Researcher: The target is a (2Fe-2S) ferredoxin domain-containing protein from Bacillales: MDLEGRSDHFLMCHGKSCTRKGAEAVTNVIRETLAERDPAKTVHTTKTWCNGQCKHGPIVILYPKGTWYRSLTPILAKQLVLATLQQQPFFNHRFYRYTKGRFQKENDPKEG

The starting minibinder is: GYLSLDEVYDLFADKTKELEKKYGKKYEKAAEQFVAENNKVMQKYYIRRQKIIADAAKKGEKASKEDIDKADEDFEKDIKKLL

Predicted complex (target, then binder):
């Protein structure tokens, strides 16, 4: 594996809670979609242990952008991969973003 | 008033289950269409809110409460229309 040709990296949480909530199905769809739609292999994937967000699992992180996605389903994960390959932001189920050198929680309408 | 993100995502999950039961073998297409609509609503909201905050910051100001409240209200209306 050579990272020099990669533009994006999915970190898929496989901590115990995320696995129980369906992380395997999410990972399978991400990898199957990339196998079909990313022949140039511009996107790398890694299964990780717990990332500290277990109650919101399954968690997927898009690096180096630093965006975190919660409560993913296989369908949401497929759409996330497709948006990533098109270099389009994906907002649905995003709960952290990284801007100006800091992680910022997504604005919650109820919280202001 | 306003829905929290937890409530929004719970409502999305409930709708996805409804589509799954209603369409069976057509589930993937119907759910993909619903997710695409969700994505547009979420994108519209966050881009609008971020622009309001960024525009005010360029003037050395805090974002107008009226502008933020309007964006949050329109978002809730859009979510209810989806569901």
């Amino acid at each position: 594996m050579d990272l020099e040709g990669r533009s994006d990296h999915f970190l898929m949480c496989h901590g115990k809670s995320c696995t129980r909530k369906g992380a395997e199905a999410v990972t399978n769809v991400i990898r199957e979609t990339l196998a079909e739609r990313d022949p140039a292999k511009t996107v790398h994937t890694t299964k990780t242990w717990c990332n500290g967000q277990c109650k919101h699992g399954p968690i997927v992180i898009l690096y180096p952008k630093g965006t975190w996605y919660r409560s993913l389903t296989p369908i949401l994960a497929k759409q996330l991969v497709l948006a990533t390959l098109q270099q389009q932001p994906f907002f649905n189920h995003r709960f952290y973003r990284y801007t100006k050198g800091r992680f910022q929680k997504e604005n919650d309408p109820k919280e202001g | 008033g306003y829905l929290s993100l937890d409530e929004v995502y719970d409502l999305f999950a409930d709708k996805t289950k409804e589509l799954e039961k209603k369409y069976g073998k057509k589930y993937e297409k119907a759910a993909e269409q619903f997710v695409a609509e969700n994505n547009k609503v979420m994108q519209k909201y966050y881009i609008r809110r971020q622009k309001i905050i960024a525009d005010a910051a360029k003037k050395g100001e805090k974002a107008s409460k009226e502008d933020i409240d309007k964006a949050d209200e329109d978002f809730e209306k859009d979510i209810k229309k989806l569901l």

All structures and binding outcomes here are computed predictions, not laboratory measurements.

What happens with Y9N, Q43Y and Y45F in the binder?

Modeller: The variant is inferior by the score, so the starting design remains the baseline. There, Y9 rests against target R70 and H93 and hydrogen-bonds to the H93 backbone, while Q43 meets target F91 and Y45 meets target P109. The variant cannot be placed reliably, so its contacts offer no explanation.

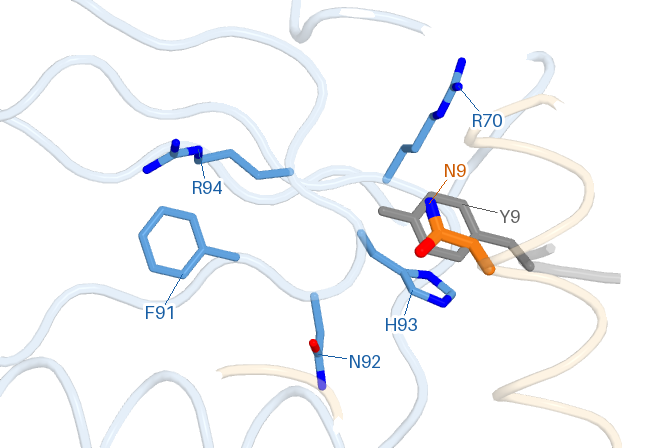
Y9N near target R70, H93 and R94, with the old side chain gray, the new one orange and target residues blue. These views use one predicted model apiece and draw its polar contacts as dashes; a bond that most other predictions lack is treated as absent in the text.

Researcher: What about V35G with Q43D?

Modeller: Binding is predicted to be far weaker, and both are dropped. V35 nestles among target I75, L76 and Q79, and Q43 lies against target F91. The new pose is uncertain, but glycine removes a hydrophobic side chain and may loosen the second helix, while aspartate may suit an aromatic neighbour poorly.

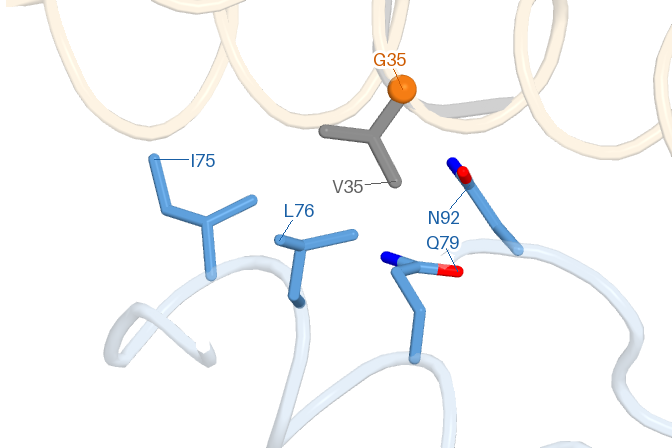
V35G, laid onto the earlier design's pose, near target I75, L76, Q79 and N92.

Researcher: And Y46H alone?

Modeller: It is superior by the score and becomes the baseline. Histidine keeps tyrosine's contacts with target F91 and E106, reaches N107 and adds a hydrogen bond to E106. The smaller polar ring may fit this loop better, although binder R49 loses its hydrogen bond to target N107.

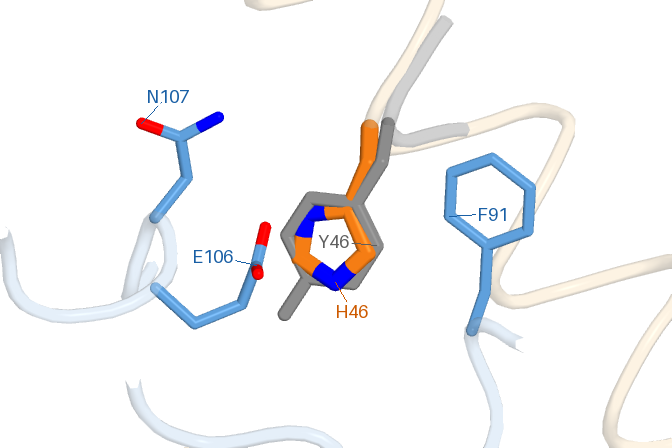
Y46H with target F91, E106 and N107.

Researcher: The next step pairs Y45W with D72N.

Modeller: That design is predicted to bind more tightly, so both carry forward. Where tyrosine met target P109, the broader tryptophan spans N107, D108 and P109. On the binder's third helix, N72 keeps aspartate's contact with P109 and adds a hydrogen bond to its backbone, which an amide can donate. Either mutation could explain the gain.

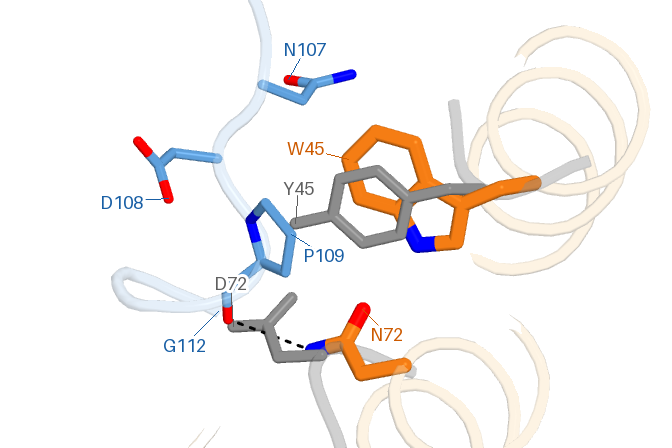
Y45W and D72N beside target N107, D108 and P109.

Researcher: How do L3M and L5F fare?

Modeller: They are about level by the score, and the baseline stands. L3 only grazed the target, whereas M3 forms a backbone-to-backbone hydrogen bond with target K110. F5 retains leucine's contacts with target E106, D108 and P109 and adds N107. However, binder W45 loses N107 and binder H46 loses E106, perhaps cancelling those gains.

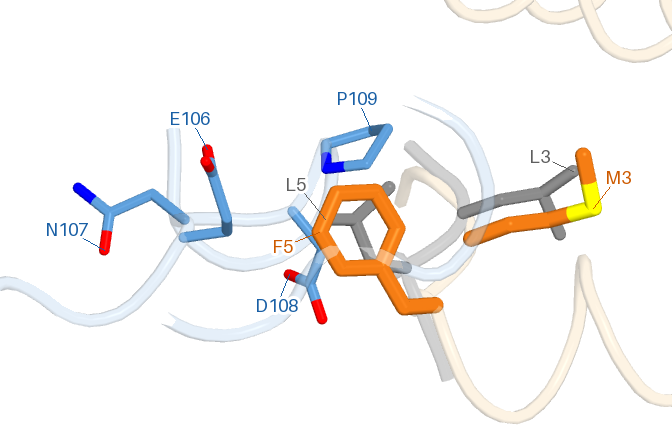
L5F and L3M with target E106, N107, D108 and P109.

Researcher: What comes of D14E, N38F and M42H?

Modeller: Predicted binding is weaker, so none is kept. Position 14 has no lasting target contact either way. F38 leans on target N92, which asparagine only brushed. Methionine at 42 touched target F91 and N92; histidine gives up N92 and hydrogen-bonds to E106 and the F91 backbone. Binder H46 loses E106, suggesting that the histidines compete for it.

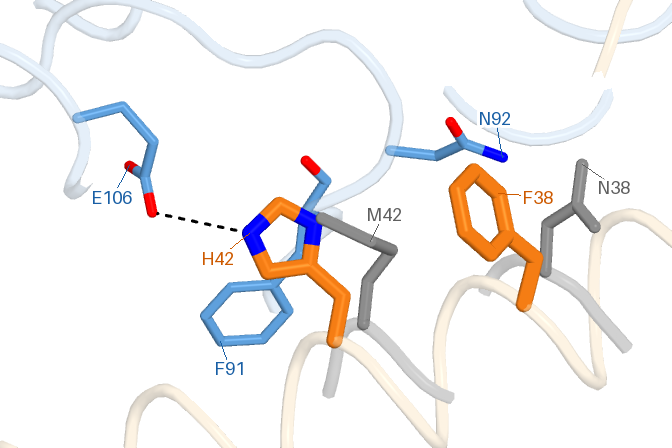
M42H and N38F near target F91, N92 and E106.

Researcher: And K17R with N38T?

Modeller: This pair is superior by the score and joins the baseline. T38 turns a marginal touch on target N92 into a hydrogen bond, and binder Y9 gains one to the target R94 backbone. Neither residue at 17 steadily contacts the target, so threonine's hydroxyl is the likelier contributor, though it is not tested alone.

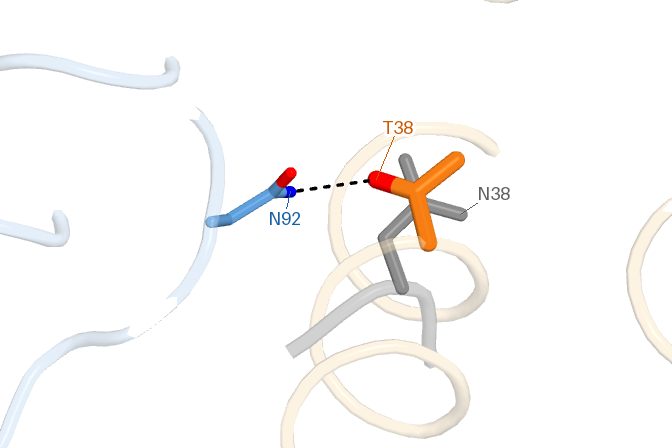
N38T beside target N92.

Researcher: What does Y9V do by itself?

Modeller: It is predicted to bind more weakly, so tyrosine stays. Valine still touches target R70 and H93, but lacks tyrosine's hydrogen bonds to the H93 and R94 backbone. Tyrosine's reach and hydroxyl appear to matter more than the contacts that binder T16 and E20 gain elsewhere.

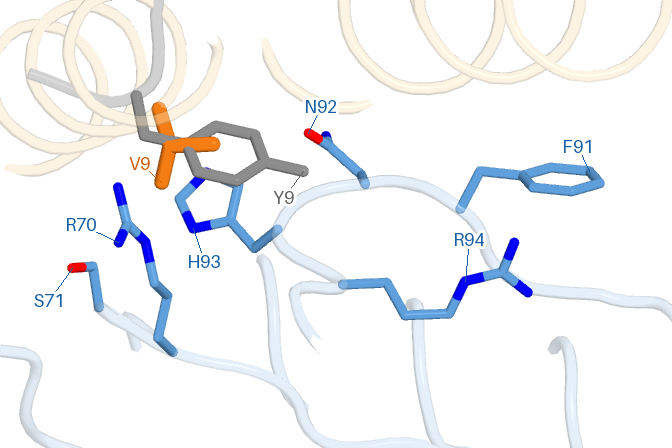
Y9V with target R70, H93 and R94.

Researcher: How about F12T and Q43K?

Modeller: The prediction is tighter binding, and both are adopted. F12 only skimmed target N92 and H93, whereas T12 hydrogen-bonds to H93. K43 lies against target F91, as glutamine did. Binder T16 also settles onto target T73 and L76, possibly because a smaller residue at 12 lets the first helix approach, though binder N39 and M42 give up interactions with target N92.

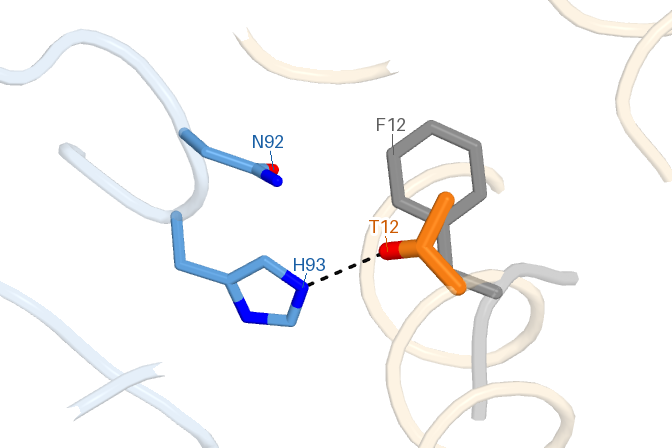
F12T beside target N92 and H93.

Researcher: Next come A36R and I47Y.

Modeller: Predicted binding is essentially unchanged, so neither is retained. A36 and I47 had no stable target contacts. R36 just reaches target Q79 and Y47 rests on target F91, but losses elsewhere, including binder E20's hydrogen bond to target T73, may offset that.

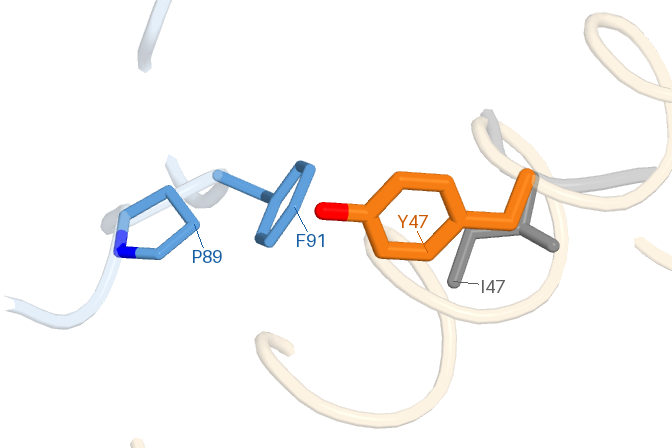
I47Y near target P89 and F91.

Researcher: What about Y9F with F75E?

Modeller: The result is far inferior by the score and is discarded. F9 still meets target R70 and H93, but without the hydroxyl it loses the hydrogen bonds to the target backbone, as well as contact with R94. E75 trades phenylalanine's nonpolar contact with target P109 for a hydrogen bond to N107. Both losses plausibly contribute.

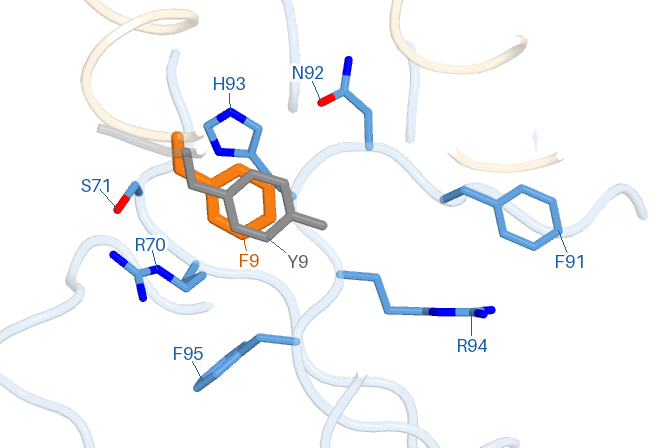
Y9F among target R70, H93, R94 and F95.

Researcher: And S4T with L5S?

Modeller: This variant is predicted to bind far more weakly, leaving the baseline in place. Position 4 touches target K110 either way. S5 keeps the backbone hydrogen bond to target D108 and adds a side-chain one, but loses leucine's contact with E106. Binder Y9 also loses its bond to the target H93 backbone. Reduced bulk at 5 seems the likelier cause.

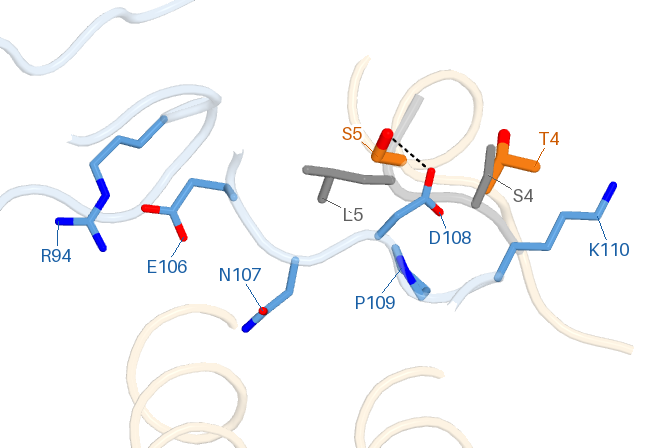
L5S and S4T near target E106, D108, P109 and K110.

Researcher: What follows from T12D and W45L?

Modeller: They are far inferior by the score, and neither carries forward. The baseline has T12 bonding to target H93 and W45 covering target N107 through P109. The variant has no dependable pose, so I can only infer that leucine covers too little, or that charged aspartate substitutes poorly for threonine.

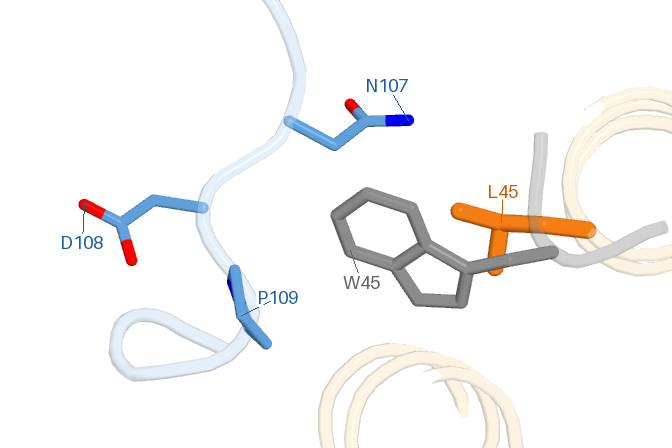
W45L, laid onto the earlier design's pose, beside target N107, D108 and P109.

Researcher: This step combines Y23G, I47Y and E73K.

Modeller: It is predicted to bind more tightly and becomes the baseline. Y47 reaches target F91, which isoleucine did not steadily do, while positions 23 and 73 stay off the interface. Aromatic contact may help, but I47Y brought no net gain alongside A36R, so the contacts do not fully explain this.

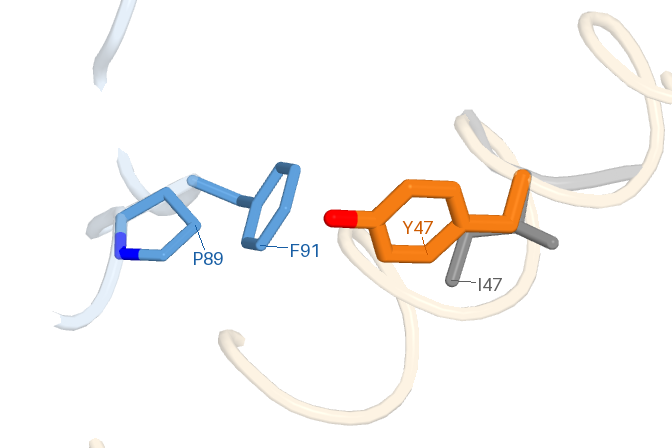
I47Y with target P89 and F91.

Researcher: How do D6N and E20I compare?

Modeller: They are inferior by the score and are set aside. N6 replaces a salt bridge to target R70 with a neutral residue's hydrogen bond. I20 still touches target I75, but loses P74 and glutamate's hydrogen bonds to T73 and the I75 backbone. Either carboxylate may be what is missed.

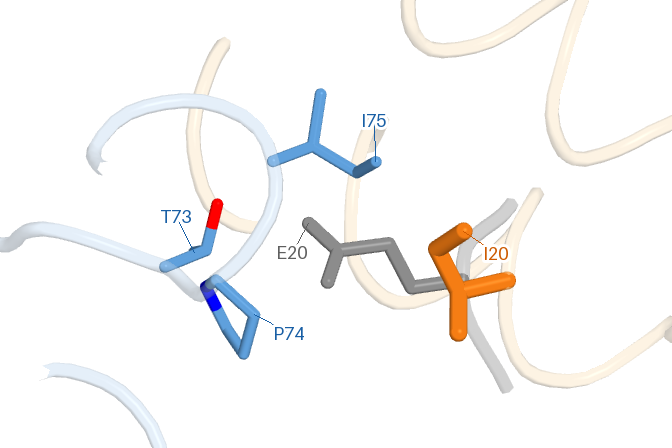
E20I beside target T73, P74 and I75.

Researcher: What about E28I, Q50E and K77N?

Modeller: Together they are superior by the score, and all are kept. I28 sits against target I75, which glutamate hardly reached, a plausible hydrophobic match. Position 50 gains a faint contact with target R97, and 77 remains without a steady partner. The backbones of binder E32 and A36 also gain hydrogen bonds to target Q79, while binder T38 now touches target N92 without bonding.

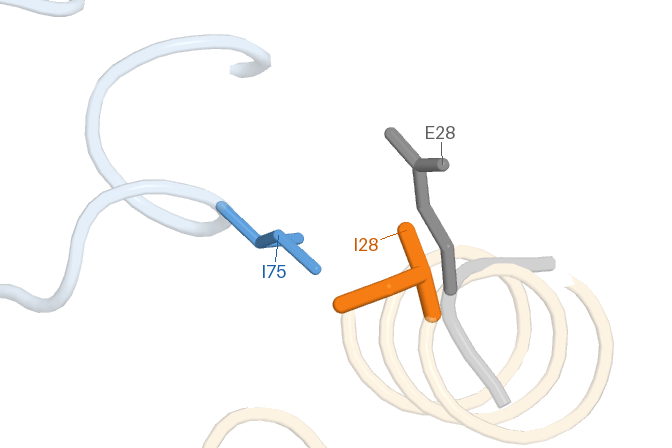
E28I beside target I75.

Researcher: And Y9S with N39Y?

Modeller: Weaker binding is predicted, so the baseline holds. S9 touches target R70 and H93 and bonds to H93 through its own backbone, but loses tyrosine's bonds to the H93 and R94 backbone. Y39 exchanges asparagine's bonds to the target F91 and N92 backbone for one to the P89 backbone. Their effects cannot be separated here.

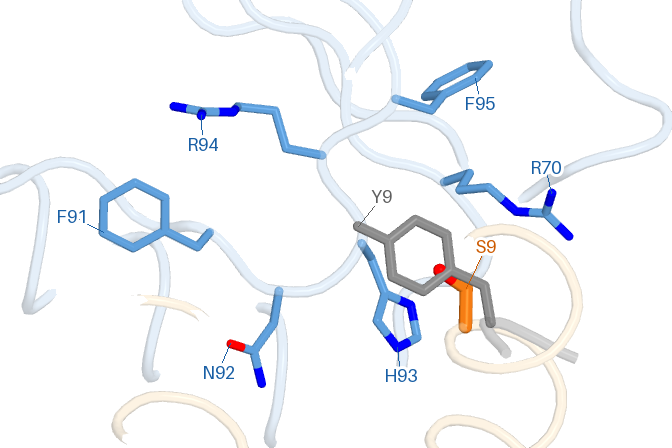
Y9S near target R70, H93 and R94.

Researcher: Which design is best overall?

Modeller: The one carrying F12T, K17R, Y23G, E28I, N38T, Q43K, Y45W, Y46H, I47Y, Q50E, D72N, E73K and K77N. It is far superior to the start by the score, and its interface is predicted with confidence: GYLSLDEVYDLTADKTRELEKKGGKKYIKAAEQFVAETNKVMKKWHYRREKIIADAAKKGEKASKEDIDKANKDFENDIKKLL

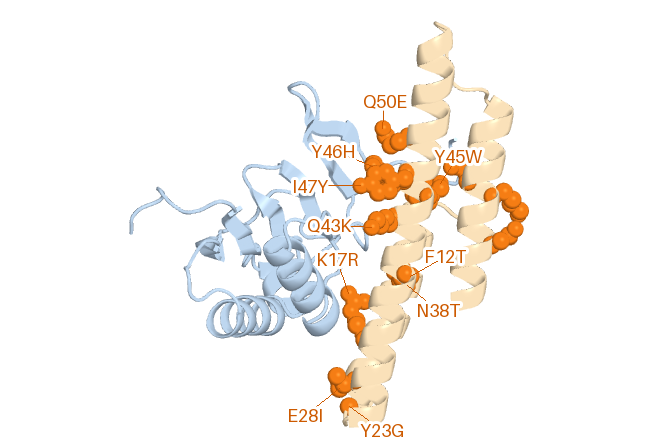
The final complex, with the target pale blue, the binder pale orange and side chains that differ from the start as orange spheres.

Researcher: What does this target want from a binder?

Modeller: Along the binder's first helix, the predictions favor polar partners: tyrosine at 9 for the target H93 and R94 backbone, threonine at 12 for H93, acids at 6 and 10 for R70, and glutamate at 20 for T73 and the I75 backbone.

On the second helix, they favor hydrophobic I28 and V35 against target I75, small polar T38 and N39 beside target N92, and M42, K43, H46 and Y47 around target F91. The target loop around P109 is best covered by bulky binder residues L5, W45 and F75, with N72 bonding to its backbone. Among the gains, only Y46H is isolated, so the others remain inferences from grouped mutations.

The predictions argue most consistently against replacing binder Y9. With less certainty about each mutation, they also disfavor shrinking 5, 35 or 45, putting acids at 12 or 75, and neutralizing 6 or 20. A new hydrogen bond may not repay the contacts it displaces.